Engineer: The surface our nanobody covers is part helix and part loop, on an ABM domain-containing protein.

The target is MESARLDVLSGREEDFLAAFTEARPLIAVQPGFRSLELRRCLDEGRGSRFLLQVEWETLADHTEGFRRSAEYERWRTLLHPYYSPFPEVEHYGEPVLTA

The starting nanobody is QVQLVESGGGLVRPGGSLRLSCAASGSISSFFFMGWYRQAPGKQRELVARIFSPGLINYADSVKGRFTISRDNAKNAVYLQMNSLKPEDTAVYYCNALSNTPDEEQYWGQGTQVTVSS

A model of the two together, with the target as the first chain:
């Protein structure tokens, strides 16, 4: 699972969401794509922060497949201008515990 | 190994101007974006200006009309022209860049001090 905390430029959140909506097909067509969730932070004073979580079949499907695709070039052109700072991306395995 | 080196900081009076420069050294061929952040004592680091390889530019609202960012792709360098400086612009200014590779490596400079004071 790919996970990133996205800090969006203040006042640009709705523009970001519109751009993200346009970008969704670019990632959804990728080999190994399973699902995507974008969640908005509820904490007071942090309404410009989002959590992106993407499920991939394999780590390489993200880091080698999508990141090297033509669709990724469009994805980053659409979305990267909204981030401040540029996000750290982390990858997690299958759940070690569930409830 | 990539290093970002800032220069051009200093002490200036209100209303004055400074030009910051940042040059990349090392074995990288290009950046997807280059830009400037600043951090005043006790405050969070904030975006000042950023320029992307396609030409898109971000400015903080507080500097629009006063600051101008430009880049020299052949030199992997970015510049910030700061006009009409105010005491509120006092901060350490950091160069920031993202590699134009699939790894998307992010780089930061060491910072240069800008002080606007009478």
């Amino acid at each position: 699972m790919e996970s990133a905390r996205l800090d969006v430029l203040s006042g640009r959140e709705e523009d970001f969401l519109a751009a993200f909506t346009e970008a969704r097909p670019l990632i959804a067509v990728q080999p190994g794509f399973r699902s995507l969730e974008l969640r908005r932070c509820l904490d007071e004073g942090r309404g410009s922060r989002f959590l992106l979580q993407v499920e991939w079949e394999t780590l390489a499907d993200h880091t080698e497949g999508f990141r090297r695709s033509a669709e990724y070039e469009r994805w980053r052109t659409l979305l990267h201008p909204y981030y401040s700072p540029f996000p750290e991306v982390e990858h997690y395995g299958e759940p070690v515990l569930t409830a | 190994q990539v290093q970002l080196v800032e220069s051009g900081g200093g002490l200036v009076r209100p209303g004055g101007s400074l030009r910051l420069s940042c040059a990349a050294s090392g074995s990288i061929s290009s950046f997807f974006f280059m830009g400037w952040y600043r951090q005043a004592p006790g405050k969070q680091r904030e975006l000042v200006a950023r320029i992307f390889s396609p030409g898109l530019i971000n400015y903080a609202d507080s500097v629009k009309g006063r600051f101008t960012i430009s880049r020299d792709n052949a030199k992997n360098a970015v510049y910030l022209q700061m006009n009409s400086l105010k005491p509120e612009d006092t901060a350490v200014y950091y160069c920031n860049a993202l590699s134009n590779t699939p790894d998307e490596e992010q780089y930061w400079g060491q910072g240069t001090q800008v002080t606007v004071s009478s």

What meets what?

Analyst: The target's helical part presents Arg67, Arg68, Tyr72, Arg76, His80 and Pro81, and a loop adds Tyr83, Ser84 and Phe86. The binder meets them with all three CDRs and framework residues Tyr37 and Leu47. Numbering is sequential along each chain, not by an antibody scheme. All structures and outcomes here come from computation, not experiment.

Engineer: Each step mutates the binder's incumbent, the best design so far. Would it bind better or worse after Asn100Tyr, in CDR3?

Analyst: Far worse, the prediction says. Asn100 hydrogen-bonds to the target's Arg76, and with tyrosine no reliable binding position emerges. The ring may be too bulky for a spot served by a small amide.

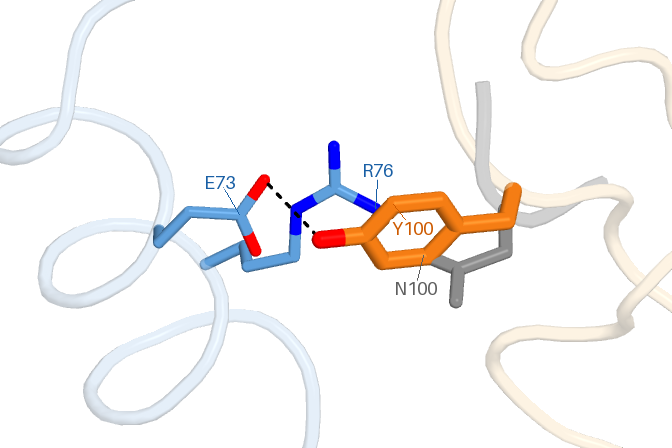
Asn100Tyr near Glu73 and Arg76, with the old side chain gray, the new one orange and target residues blue. Only one of the repeated predictions is pictured each time, with dashes for its possible hydrogen bonds; the text goes by what most predictions agree on, which may be fewer bonds.

Engineer: Is the effect of Asn100Thr on affinity positive, negative, or null?

Analyst: Strongly negative in the model, which again cannot place the binder with confidence. Threonine is small and polar, so bulk cannot be the whole story. The link to the target's Arg76 probably depends on asparagine's reach and geometry.

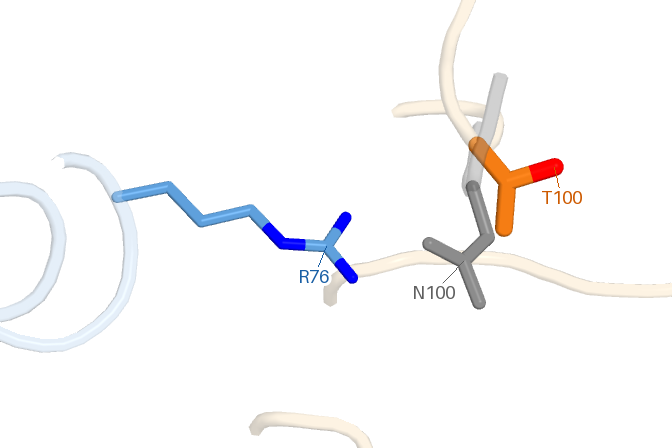
Asn100Thr beside the target's Arg76.

Engineer: Does Asn58Phe, in CDR2, leave binding unchanged?

Analyst: No, predicted binding drops sharply. Asn58 only grazes the target's Leu9 and Pro81, yet phenylalanine leaves the complex uncertain. Such light contacts don't explain so large a loss.

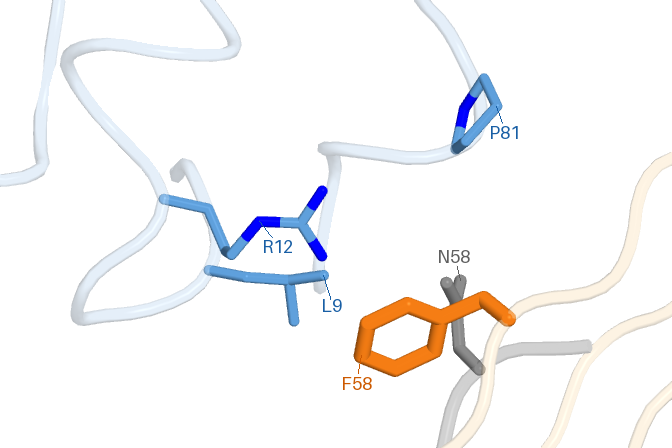
Asn58Phe with the target's Leu9, Arg12 and Pro81.

Engineer: Would the binder do better or worse with Leu56Ile, also in CDR2?

Analyst: Better, by prediction, so this becomes the incumbent. Both side chains rest against the target's Pro81. Isoleucine branches closer to the backbone and may fit the proline ring more snugly, though the contacts show no difference.

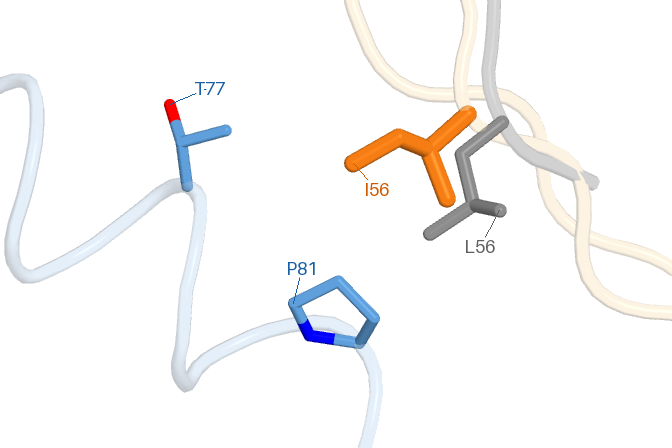
Leu56Ile near the target's Thr77 and Pro81.

Engineer: With Ile56 carried forward, is Phe32Val in CDR1 positive, negative, or null?

Analyst: Heavily negative, as computed. Phe32 lies against the target's Arg76 and His80, both of which have flat groups that suit an aromatic partner. Valine yields no dependable arrangement, perhaps because it offers no such face.

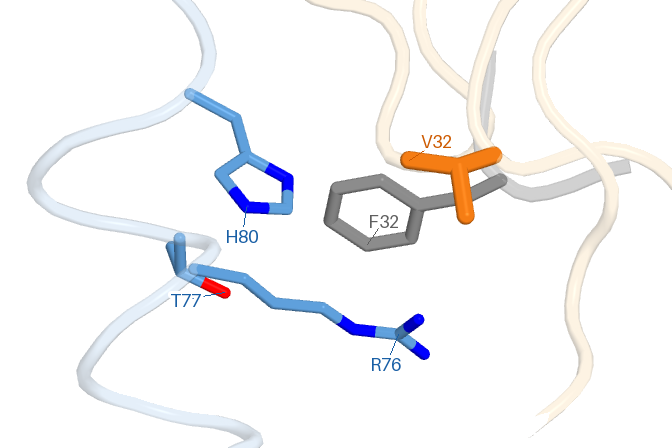
Phe32Val facing the target's Arg76, Thr77 and His80.

Engineer: Does Phe32Ile leave binding as it is?

Analyst: No, modelled binding falls steeply, and the binder's placement is again doubtful. Isoleucine is larger than valine, but an extra carbon apparently cannot replace a ring against the target's Arg76 and His80.

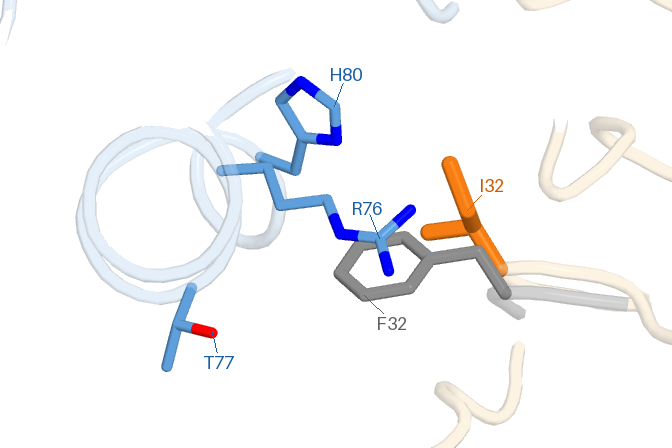
Phe32Ile with the target's Arg76, Thr77 and His80.

Engineer: Better or worse after Asp103Tyr, in CDR3?

Analyst: Neither, predicted binding is similar, and the incumbent stays. Asp103 just brushes the target's Arg67, while tyrosine brushes Glu64, Arg67 and Arg68. Neither engages firmly, which suggests a peripheral position where the negative charge adds little.

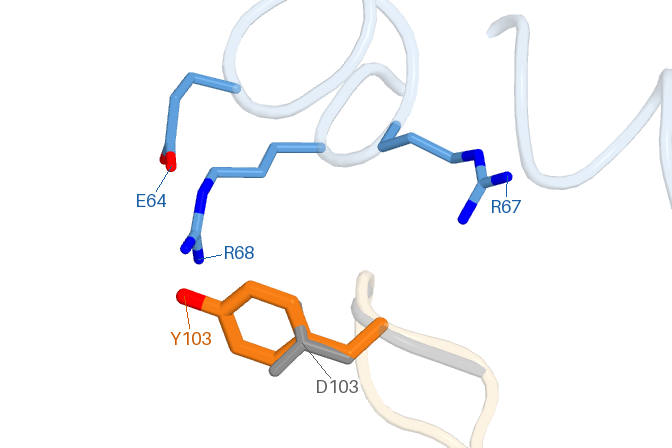
Asp103Tyr near the target's Glu64, Arg67 and Arg68.

Engineer: What sign does the effect of Phe32Leu take?

Analyst: Negative, and large, in the prediction. No trustworthy complex results. Leucine comes closer to phenylalanine's shape, so greasiness alone seems insufficient beside the target's Arg76 and His80.

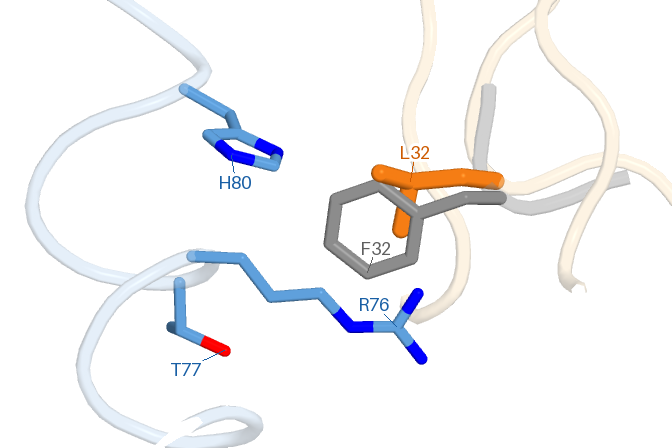
Phe32Leu alongside the target's Arg76, Thr77 and His80.

Engineer: Is binding unchanged by Arg50Asn, in CDR2?

Analyst: No, it is expected to go down a long way. Arg50 hydrogen-bonds to the target backbone at Pro81 and Tyr83, whereas the shorter asparagine holds no lasting contact. Elsewhere, binder Tyr37 settles against target Pro85, and binder Asn58 meets Leu9 and bonds to the Pro81 backbone, but these gains apparently cannot compensate.

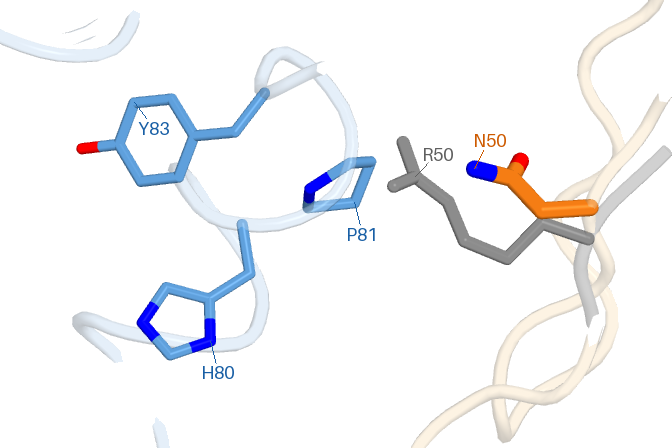
Arg50Asn with the target's His80, Pro81 and Tyr83.

Engineer: Would it bind better or worse after Arg50Tyr?

Analyst: Much worse, apparently, with no convincing bound structure predicted. Tyrosine has length and a hydroxyl, but probably cannot imitate arginine's flexible chain and positively charged tip, which donates hydrogen bonds to backbone carbonyls.

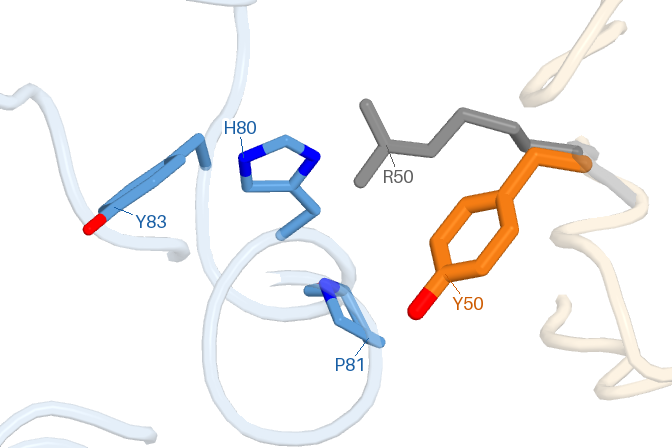
Arg50Tyr laid onto the earlier design's pose, near the target's His80, Pro81 and Tyr83.

Engineer: And Arg50Phe: positive, negative, or null?

Analyst: Strongly negative by computation, with the binding position unresolved. Phenylalanine's side chain has no hydrogen-bond donor at all to offer the target backbone at Pro81 and Tyr83.

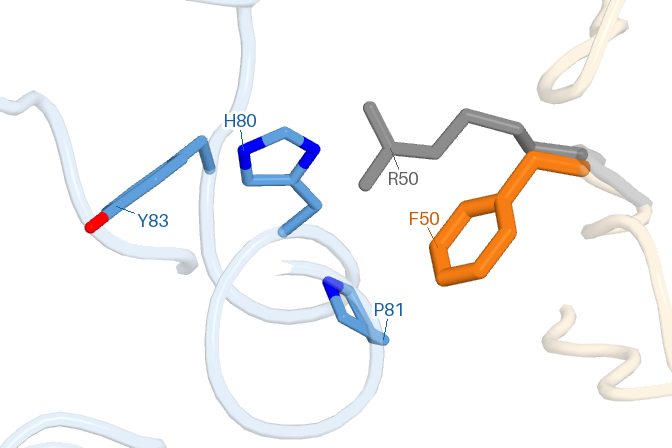
Arg50Phe superposed on the earlier design's pose, with the target's His80, Pro81 and Tyr83.

Engineer: Does Asn58Phe leave binding unchanged now that Ile56 is present?

Analyst: No, predicted binding plunges as before, and the complex is just as uncertain. Asn58 still only skims the target's Leu9 and Pro81. There may be no room for a ring, but that is a guess.

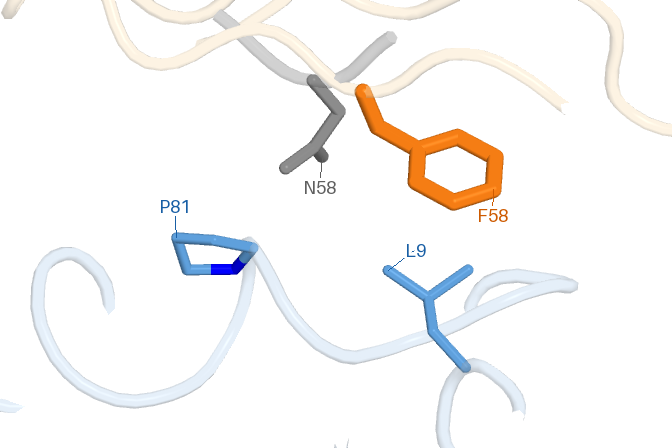
Asn58Phe beside the target's Leu9 and Pro81.

Engineer: Better or worse with Phe52Leu, in CDR2?

Analyst: Far worse in the model, which finds no secure placement. Phe52 covers the target's His80 and Pro81. Histidine and proline rings both pair well with an aromatic face, which leucine lacks.

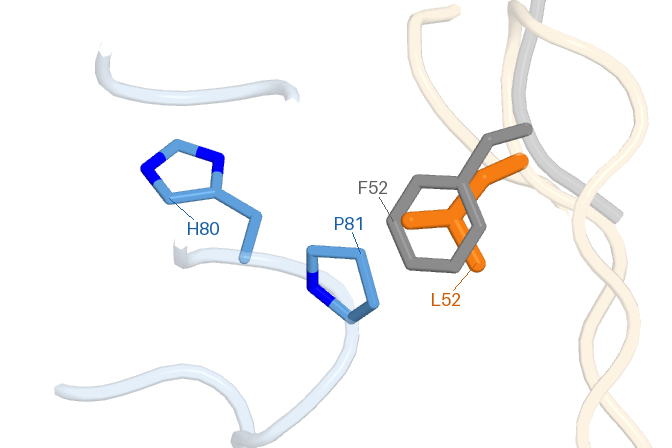
Phe52Leu next to the target's His80 and Pro81.

Engineer: Is the effect of Leu98Phe, in CDR3, positive, negative, or null?

Analyst: Markedly negative, as predicted, and no credible complex forms. Leu98 nestles against the target's Phe86, as does binder Phe33. Another ring may crowd a site that leucine already fills.

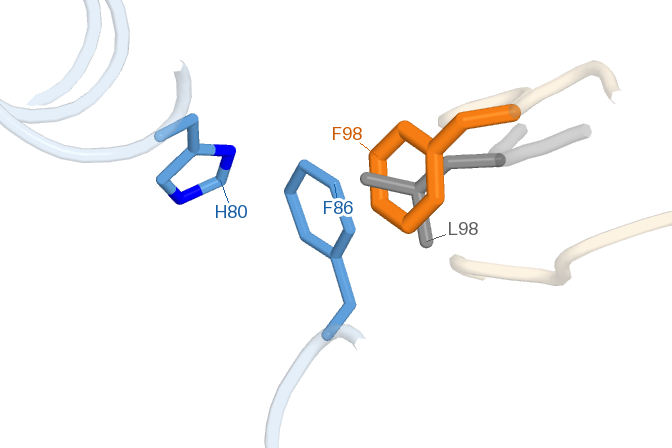
Leu98Phe with the target's His80 and Phe86.

Engineer: Does Phe52Ile leave binding where it is?

Analyst: No, computed binding goes far down. Isoleucine keeps the contact with the target's Pro81 but loses His80, again suggesting that an aliphatic chain is a poor substitute for this ring.

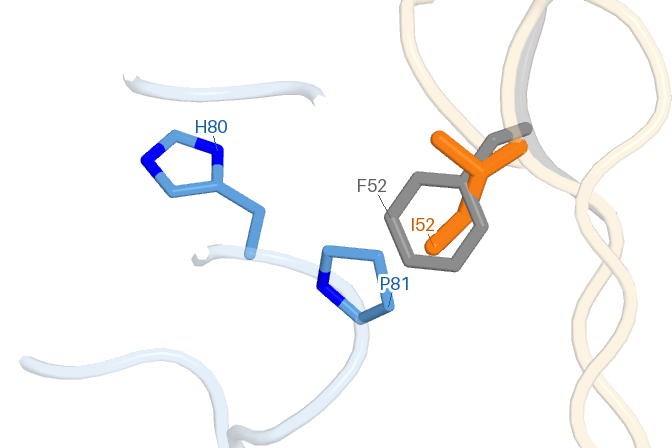
Phe52Ile near the target's His80 and Pro81.

Engineer: Would the binder bind better or worse after Phe32Trp?

Analyst: Far better, by prediction, making this the incumbent. Where phenylalanine lay against the target's Arg76 and His80, tryptophan keeps Arg76, extends to Thr77 and hydrogen-bonds to His80. Its broader ring and NH donor plausibly supply what the aliphatic variants could not. Binder Asn58 also gains a hydrogen bond to the target's Pro81 backbone, and binder Glu104 now leans against Arg67.

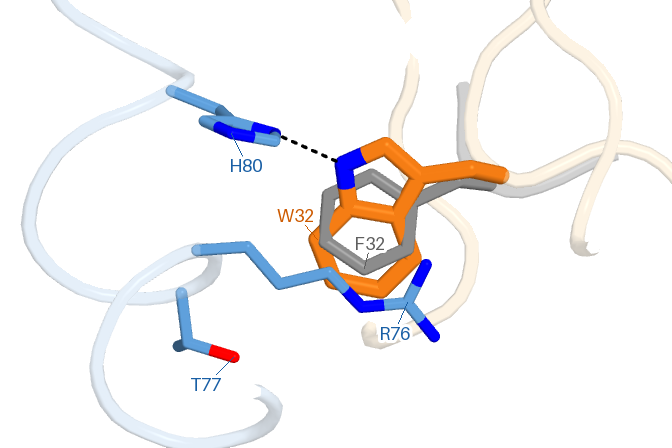
Phe32Trp with the target's Arg76, Thr77 and His80.

Engineer: With Trp32 carried forward, is Phe52Leu positive, negative, or null?

Analyst: Negative in the prediction, though less severely than before. Leucine now holds against the target's His80 and Pro81, possibly because Trp32 steadies the complex. The partners are the same as phenylalanine's, so the loss may lie in the quality of the fit.

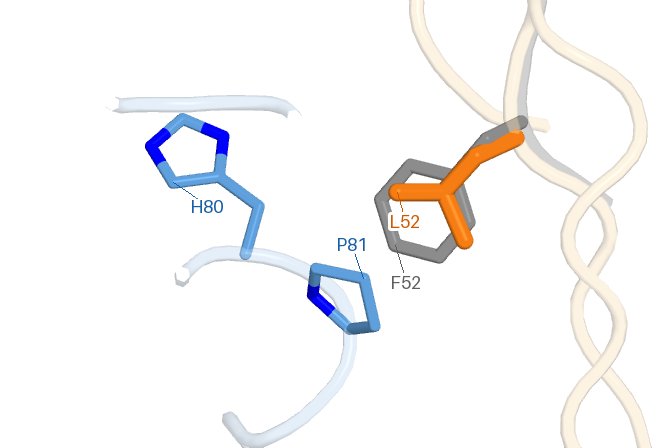
Phe52Leu in the Trp32 design, with the target's His80 and Pro81.

Engineer: Which design is best overall?

Analyst: The one carrying Leu56Ile and Phe32Trp. It is predicted to bind far better than the start, with a confidently modelled interface.

Its sequence is QVQLVESGGGLVRPGGSLRLSCAASGSISSFWFMGWYRQAPGKQRELVARIFSPGIINYADSVKGRFTISRDNAKNAVYLQMNSLKPEDTAVYYCNALSNTPDEEQYWGQGTQVTVSS

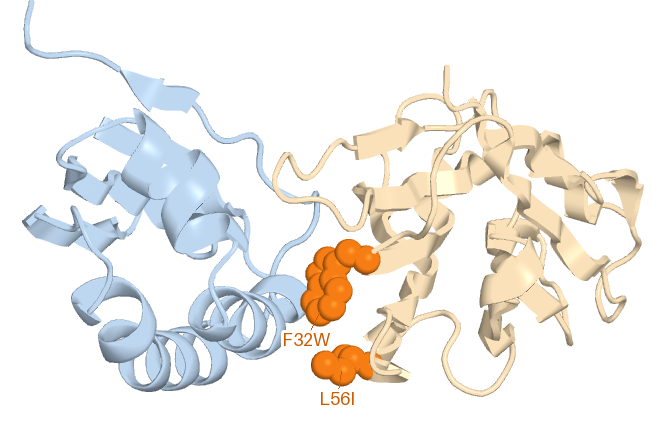
The final complex, with the target pale blue, the binder pale orange and the side chains that differ from the start as orange spheres.

Engineer: So what does this target want from a binder?

Analyst: The predictions favor aromatic faces against its Arg76 to Pro81 stretch: tryptophan at binder position 32 and phenylalanine at 52, with isoleucine at 56 beside the proline. They favor specific polar partners too, namely binder Arg50 for the target backbone at Pro81 and Tyr83, Asn58 for the Pro81 backbone, and Asn100 for Arg76. Leucine is preferred over phenylalanine at 98, against target Phe86.

Other binder contacts go untested here. Phe33 meets Phe86, Tyr37 and Leu47 meet Ser84, Pro102 meets Arg67 and Arg68, and Glu104 forms a salt bridge with Arg67 and a hydrogen bond with Tyr72. Position 103 accepts tyrosine without predicted gain. The models argue against aliphatic replacements at 32 or 52, rings at 50, 58, 98 or 100, and shorter polar substitutes for Arg50 or Asn100.